# Editing a minibinder against a ParB/Srx family domain

The target is a ParB/Srx family N-terminal domain-containing protein from Enterobacteriaceae.

Target sequence: KAKAPKKASSKKITKAQEAALKIALEAAAVEYVPLSDLVKSPLNVRSIPYSVDSVRGLADSIETLGLLQNPIVHTLADGQSGVAAGGRRLTALQLLAQEGRLAADHTVMVKRVSDDIAALASVAE

Starting binder: MSKKEEEEELLEEIISLIRILISLRKIIAKAAKRGGGGSSKSLKKLMKEAQEAMKDLKKEIKELAEELEKVKQQQQ

A model of the two together, with the target as the first chain:
């Protein structure tokens, strides 16, 4: 077993990393991406499902108020947009679409970053 | 954690920080190209902040490299 990233979950990003992330996000391209092209990023190490109550509450909030913060994405090898930060928002949007409360191809405003910045964003969330 | 795993973890962290540093260099390079015709205050602020973040990242990389050397020397 040659991989080493199994221990990343105990790590907190440093002030320098946080500053780098903030700078990269300020410079990042804003894009409009169909919900159908958004998937959870492989960089997202969360293995525990989000709380049903919290996701449903967030979905109701998004339906009423709109999406107030942009998910952070990076381009995956297959061309899809992987959500590195904002997984709860993605799940909530998918729930809305599944229930017919949002079009399946609804466009989502996202910030697109490089893979290394996406990895940093996934740890910071 | 075995010593081998500790060395690998430190090395991976160093490589990760170097990649982030490279990303910031690219941001600065893009900003410099756009600013060649008429730089603004917000662009100059972004470049200054990026340069400061790069300085801090270089310090972190140096500290991790020193820690890696200490771990390697424990075998001798």
């Amino acid at each position: 077993k040659a991989k080493a990233p199994k221990k990343a979950s105990s790590k907190k990003i440093t002030k320098a990393q946080e500053a780098a992330l903030k700078i990269a996000l300020e410079a990042a391209a804003v894009e409009y991406v169909p919900l159908s092209d958004l998937v959870k990023s492989p960089l997202n190490v969360r293995s525990i499902p989000y709380s049903v109550d919290s996701v449903r509450g967030l979905a109701d909030s998004i339906e009423t108020l709109g999406l107030l913060q942009n998910p952070i994405v990076h381009t995956l090898a297959d061309g899809q947009s992987g959500v590195a930060a904002g997984g709860r928002r993605l799940t909530a949007l998918q729930l809305l679409a599944q229930e017919g409360r949002l079009a399946a191809d609804h466009t989502v405003m996202v910030k697109r970053v490089s893979d290394d910045i996406a990895a940093l964003a996934s740890v910071a969330e | 954690m075995s010593k081998k795993e500790e060395e690998e973890e430190l090395l991976e962290e160093i490589i990760s920080l170097i990649r982030i540093l490279i990303s910031l260099r690219k941001i600065i390079a893009k900003a410099a190209k756009r600013g060649g015709g008429g730089s603004s205050k917000s662009l100059k602020k972004l470049m200054k902040e990026a340069q400061e973040a790069m300085k801090d990242l270089k310090k972190e990389i140096k500290e991790l490299a020193e820690e890696l050397e200490k771990v390697k020397q424990q075998q001798q």

Every structure and binding outcome here is a computed prediction, not a measurement.

## Trial 1: D56E and E60K

Under D56E and E60K, the interface is predicted to become much weaker than in the starting design, which serves as the template, the best design so far. On the binder's second helix, E56 rests against target A16 just as D56 does. K60, however, only grazes target T14, where E60 packs and makes a hydrogen bond. Binder S23 also loses its hydrogen bond to target D116. These missing bonds plausibly explain the decline.

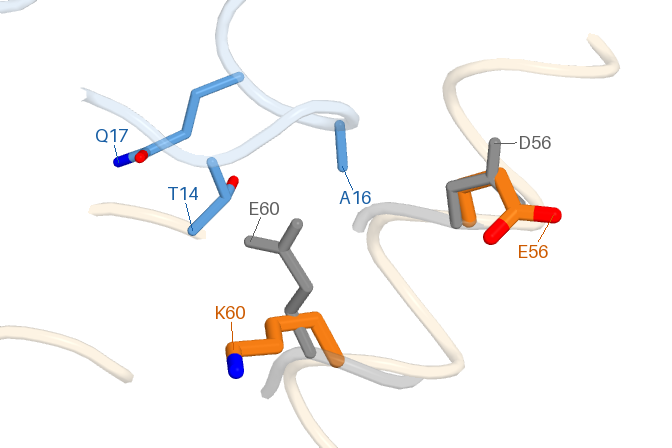
E60K and D56E near target T14, A16 and Q17, with old side chains in gray, new ones in orange and target residues in blue. Dashes in these pictures mark polar contacts in a single prediction; the text goes by what most predictions agree on, which may be fewer bonds.

## Trial 2: I27F and A50P

I27F with A50P is likely a large setback. In the template, I27 on the first helix covers target A24 and A27, and A50 on the second meets target I23. The variant has no reliable bound position. Phenylalanine may be too bulky here, and proline tends to disrupt a helix, so either could be responsible.

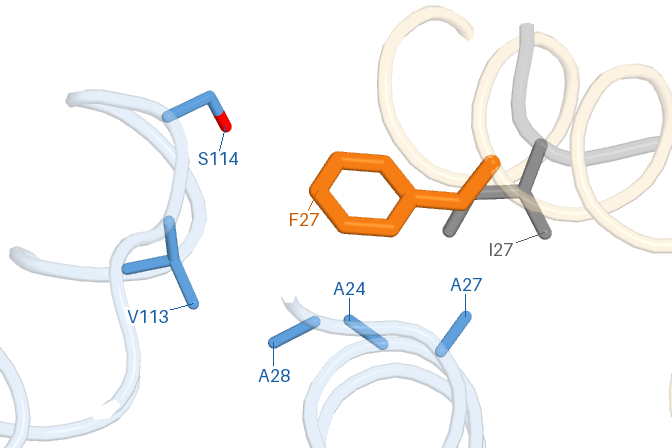
I27F among target A24, A27, A28, V113 and S114.

## Trial 3: M1R, L17K, E49T and E60Q

M1R, L17K, E49T and E60Q leave the design a much weaker predicted binder. The template's M1 has no steady partner, while L17, E49 and E60 meet target Q17, I23 and T14, respectively. The edits add positive charge and remove negative charge, but the modelled complex is too uncertain to show which change matters.

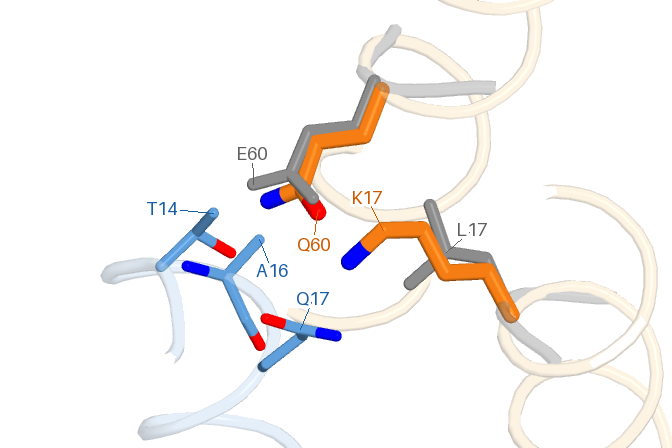
E60Q and L17K laid onto the template's pose, near target T14, A16 and Q17.

## Trial 4: E9H, L24E, I27N and E60Y

Introduce E9H, L24E, I27N and E60Y, and what you get is a steep decline in predicted binding. Binder E9 only brushes target K7, but L24 and I27 cover a nonpolar patch formed by target A20, I23, A24 and A27. Burying polar groups there would probably be costly, and the glutamate that bonds to target T14 is gone too. No dependable pose emerges to test either explanation.

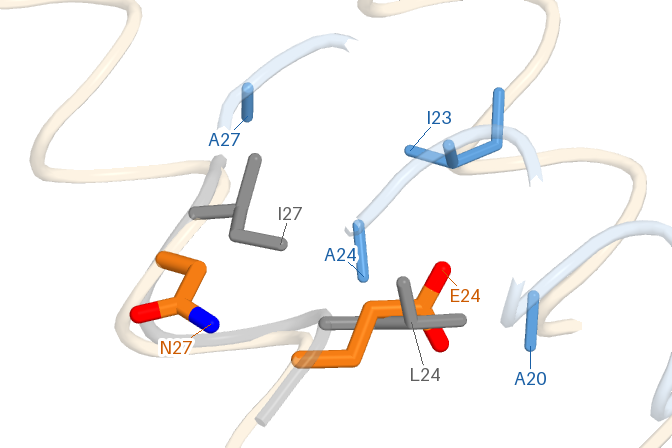
L24E and I27N overlaid on the template's pose, facing target A20, I23, A24 and A27.

## Trial 5: E12I, E13I, E49Q and L57K

Under E12I, E13I, E49Q and L57K, the modelled interface becomes far weaker. The variant cannot be placed with confidence, so only the old contacts offer clues. Binder E12 has no steady contact, and E49 lies against target I23. E13I removes the charge that pairs with target K11, while L57K puts a charge where leucine meets the methyl group of target A16. Either might hurt.

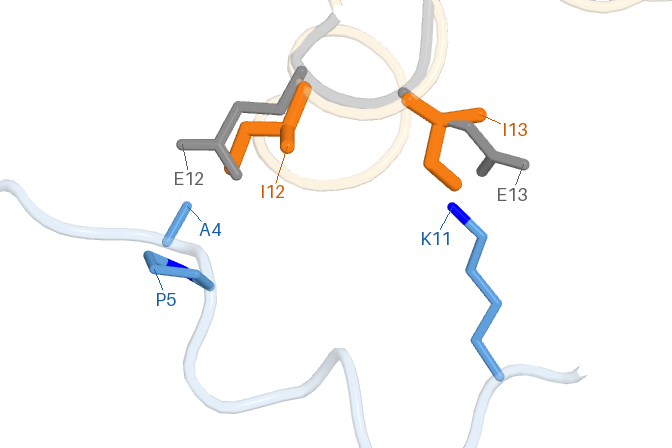
E12I and E13I laid onto the template's pose, with target A4, P5 and K11.

## Trial 6: L17N and E49R

L17N with E49R is likely an improvement, and this variant becomes the template. On the first helix, L17 simply leans on target Q17, whereas N17 forms a hydrogen bond with it. On the second, E49 holds a negative charge close to target E26. R49 turns that pairing into a salt bridge and still packs against target I23.

Arginine suits such a boundary because its chain can lie on a nonpolar neighbor while its tip reaches an acid. Both edits add a plausible polar interaction, so neither earns sole credit.

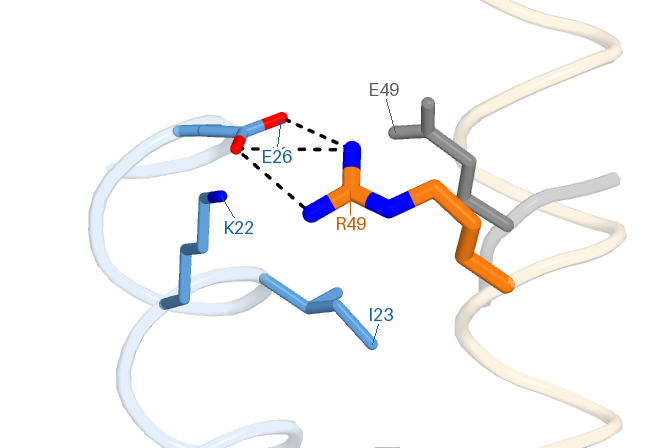
E49R beside target K22, I23 and E26.

## Trial 7: E6W, E13Q, L57V and E60P

E6W, E13Q, L57V and E60P leave a binder that is expected to be far weaker than the new template. Binder E6 and E13 have no steady partners in this template, while L57 and E60 engage target A16 and T14. The new contacts are uncertain, but proline cannot make glutamate's side-chain hydrogen bond and may distort the second helix.

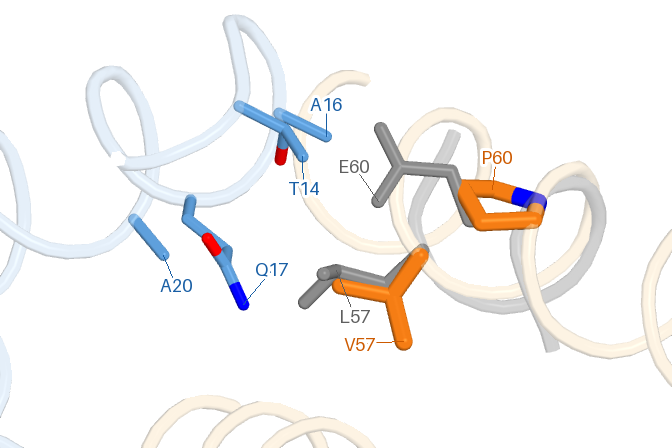
E60P and L57V overlaid on the template's pose, near target T14, A16, Q17 and A20.

## Trial 8: R19S, S23T, E60D and E67D

Introduce R19S, S23T, E60D and E67D, and computed binding falls sharply. In the template, R19 rests on target D116, S23 bonds to target S114 and touches I117, and E67 has no lasting contact. Threonine's extra methyl group could crowd position 23, and the shorter D60 might not reach target T14. Without a trustworthy pose, both ideas remain guesses.

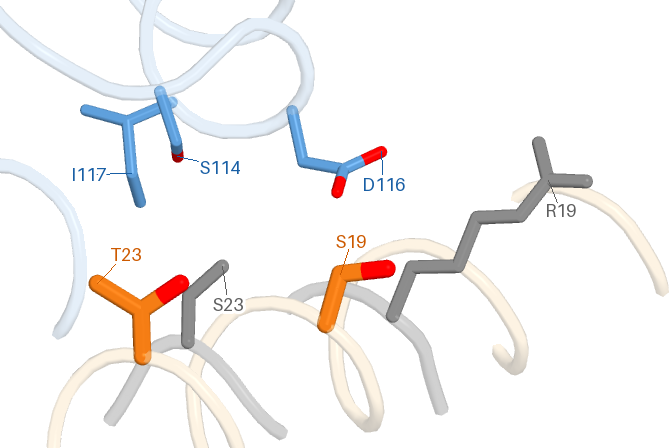
S23T and R19S laid onto the template's pose, beside target S114, D116 and I117.

## Trial 9: I20V and D56A

Under I20V and D56A, the predicted interface becomes neither stronger nor weaker, so the template stays. V20 keeps isoleucine's contact with target L120. A56 settles against target A16, which D56 only skims, while binder L46 loses its contact with target E26. The smaller side chains appear to be tolerated, with no net gain.

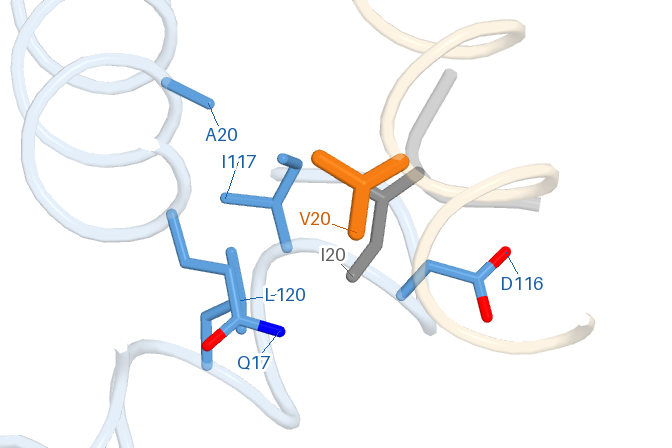
I20V with target L120 and the surrounding Q17, A20, D116 and I117.

## Trial 10: E13I, I20V, R49Y and L57V

The combination of E13I, I20V, R49Y and L57V is likely a major setback. Position 13 remains without a steady partner, and V20 and V57 still meet target L120 and A16. Y49 retains the packing against target I23 but gives up the salt bridge to E26. The binder also shifts, and its A50 comes off target I23. The lost charge pair and the altered fit may both contribute.

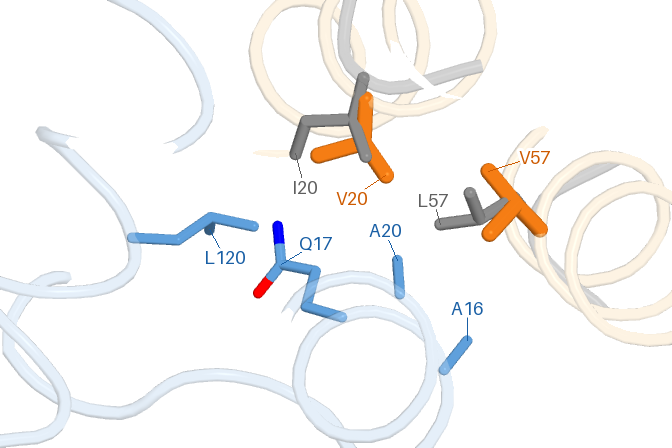
I20V and L57V near target A16, Q17, A20 and L120.

## Trial 11: R19S, I20V, K45N and A53T

R19S, I20V, K45N and A53T leave the design a stronger predicted binder, and all four edits pass into the template. S19 and V20 preserve the contacts with target D116 and L120, and position 45 has no steady contact before or after.

The clearest change is on the second helix, where A53 hardly reaches target A19, A20 and I23, but T53 packs against A19 and A20. A slightly larger side chain may fill the space over these small alanines, although no variant tests A53T alone.

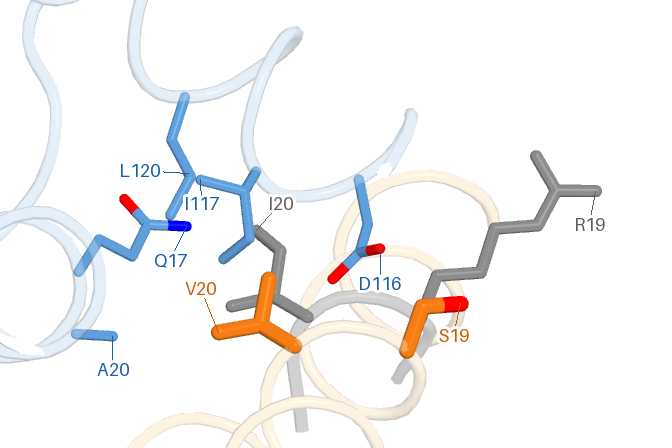
I20V and R19S near target D116, I117 and L120.

## Trial 12: E6T, L10I, L24Q and R49W

Introduce E6T, L10I, L24Q and R49W, and the result is a large drop in expected binding. In the updated template, E6 and R49 form salt bridges with target K3 and E26, L24 lies on target A20 and I23, and L10 has no steady partner. The variant finds no convincing placement, perhaps because it removes both bridging charges and brings an amide to the nonpolar patch.

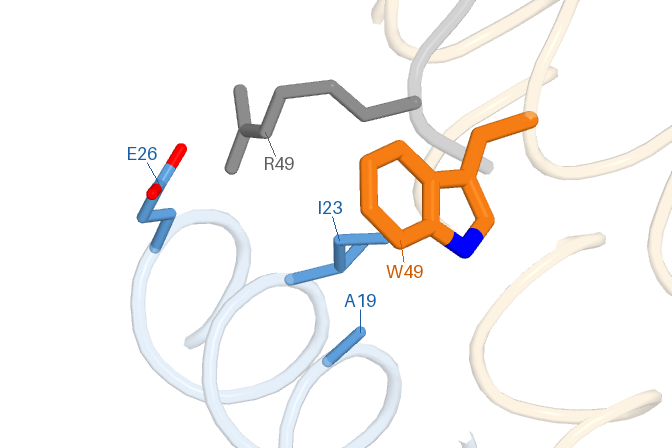
R49W overlaid on the template's pose, with target A19, I23 and E26.

## Trial 13: S19H and E60L

Under S19H and E60L, the interface is expected to become much weaker. Binder S19 touches target D116, and since earlier templates fit arginine there, size alone is a poor argument against histidine. Leucine's inability to replace the hydrogen bond from E60 to target T14 is a plausible cause, though the variant's pose is unresolved.

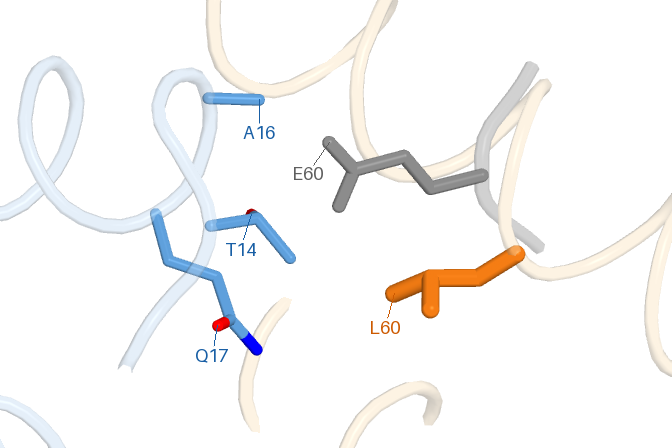
E60L laid onto the template's pose, near target T14, A16 and Q17.

## Trial 14: D56A and Q75M

D56A with Q75M is likely a wash, and neither edit is kept. Aspartate and alanine at binder position 56 both just brush target A16, and position 75, near the end of the second helix, makes no steady contact in either form. As in trial 9, the acid at 56 seems dispensable.

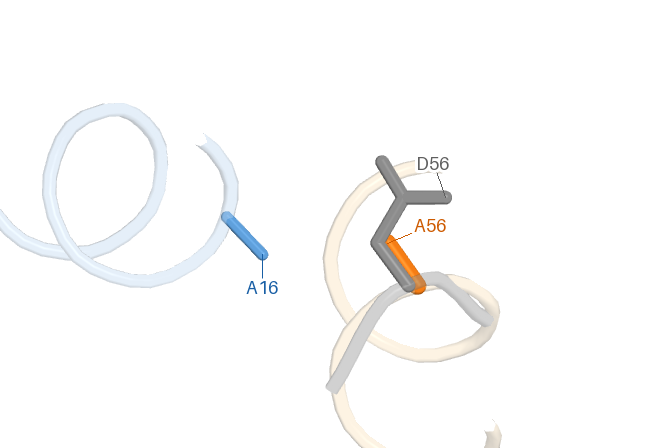
D56A beside target A16.

## Trial 15: V20K and V71Y

V20K and V71Y leave the binder with far weaker predicted affinity. Binder V20 sits against target L120, whereas V71 only grazes target K3. Lysine would bring a charge to a hydrophobic contact, making it the more obvious suspect, but with no reliable pose a role for tyrosine cannot be excluded.

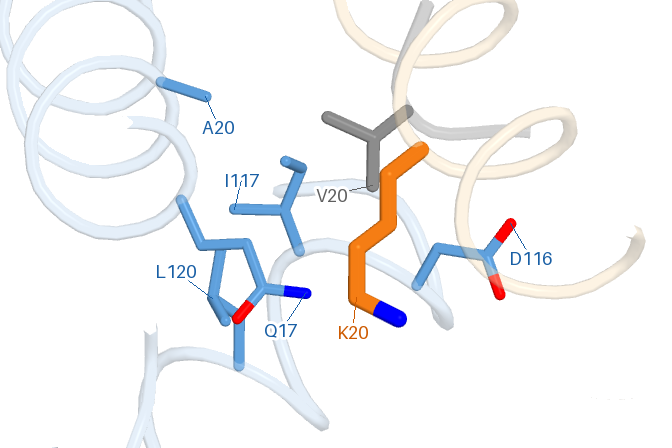
V20K among target Q17, A20, D116, I117 and L120.

## Trial 16: E6R and E60D

Introduce E6R and E60D, and you get a severe decline in modelled binding. E6R replaces the acid paired with target K3 with a like charge. E60D keeps its charge but shortens the side chain that bonds to target T14. Repulsion, lost reach or both could be at work, as the new contacts cannot be established.

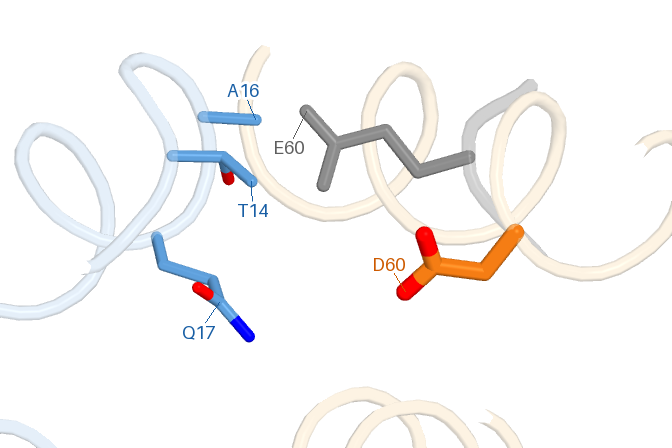
E60D overlaid on the template's pose, beside target T14, A16 and Q17.

## The final design

The best design is the template from trial 11. It carries L17N, R19S, I20V, K45N, E49R and A53T, has a confidently modelled interface, and is predicted to bind better than the start.

Final binder: MSKKEEEEELLEEIISNISVLISLRKIIAKAAKRGGGGSSKSLKNLMKRAQETMKDLKKEIKELAEELEKVKQQQQ

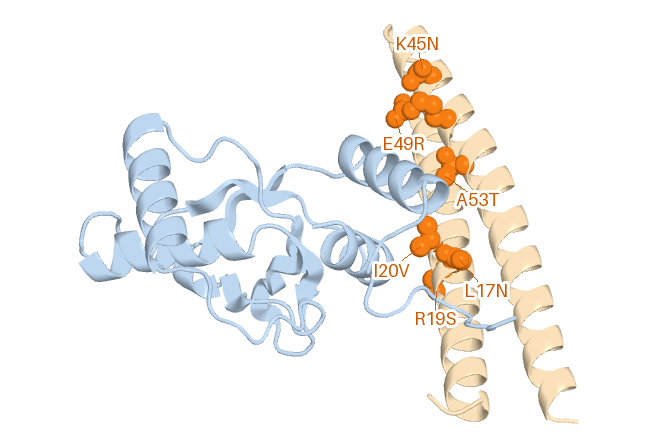
The whole final complex, with the target in pale blue, the binder in pale orange and side chains that differ from the start as orange spheres.

## What this target wants from a binder

The predictions favor a nonpolar center, with binder L24, I27, L46 and A50 covering target A20, I23, A24 and A27, and binder L57 on target A16. Position 20 accepts valine or isoleucine against target L120, and threonine at 53 appears to fit over target A19 and A20.

Around that center, they favor matched polar partners: binder R49 with target E26, N17 with target Q17, S23 with target D116 or S114, and E60 with target T14. Binder E6 also pairs with target K3 in the final design. Position 19 accommodates arginine or serine, and position 56 aspartate or alanine.

The predictions argue against charged or polar replacements at binder positions 20, 24, 27 and 57, proline within the second helix, and giving up R49. Every variant that replaces E60 fares far worse, even with aspartate. Because the edits always come in groups, these preferences are inferences from combinations.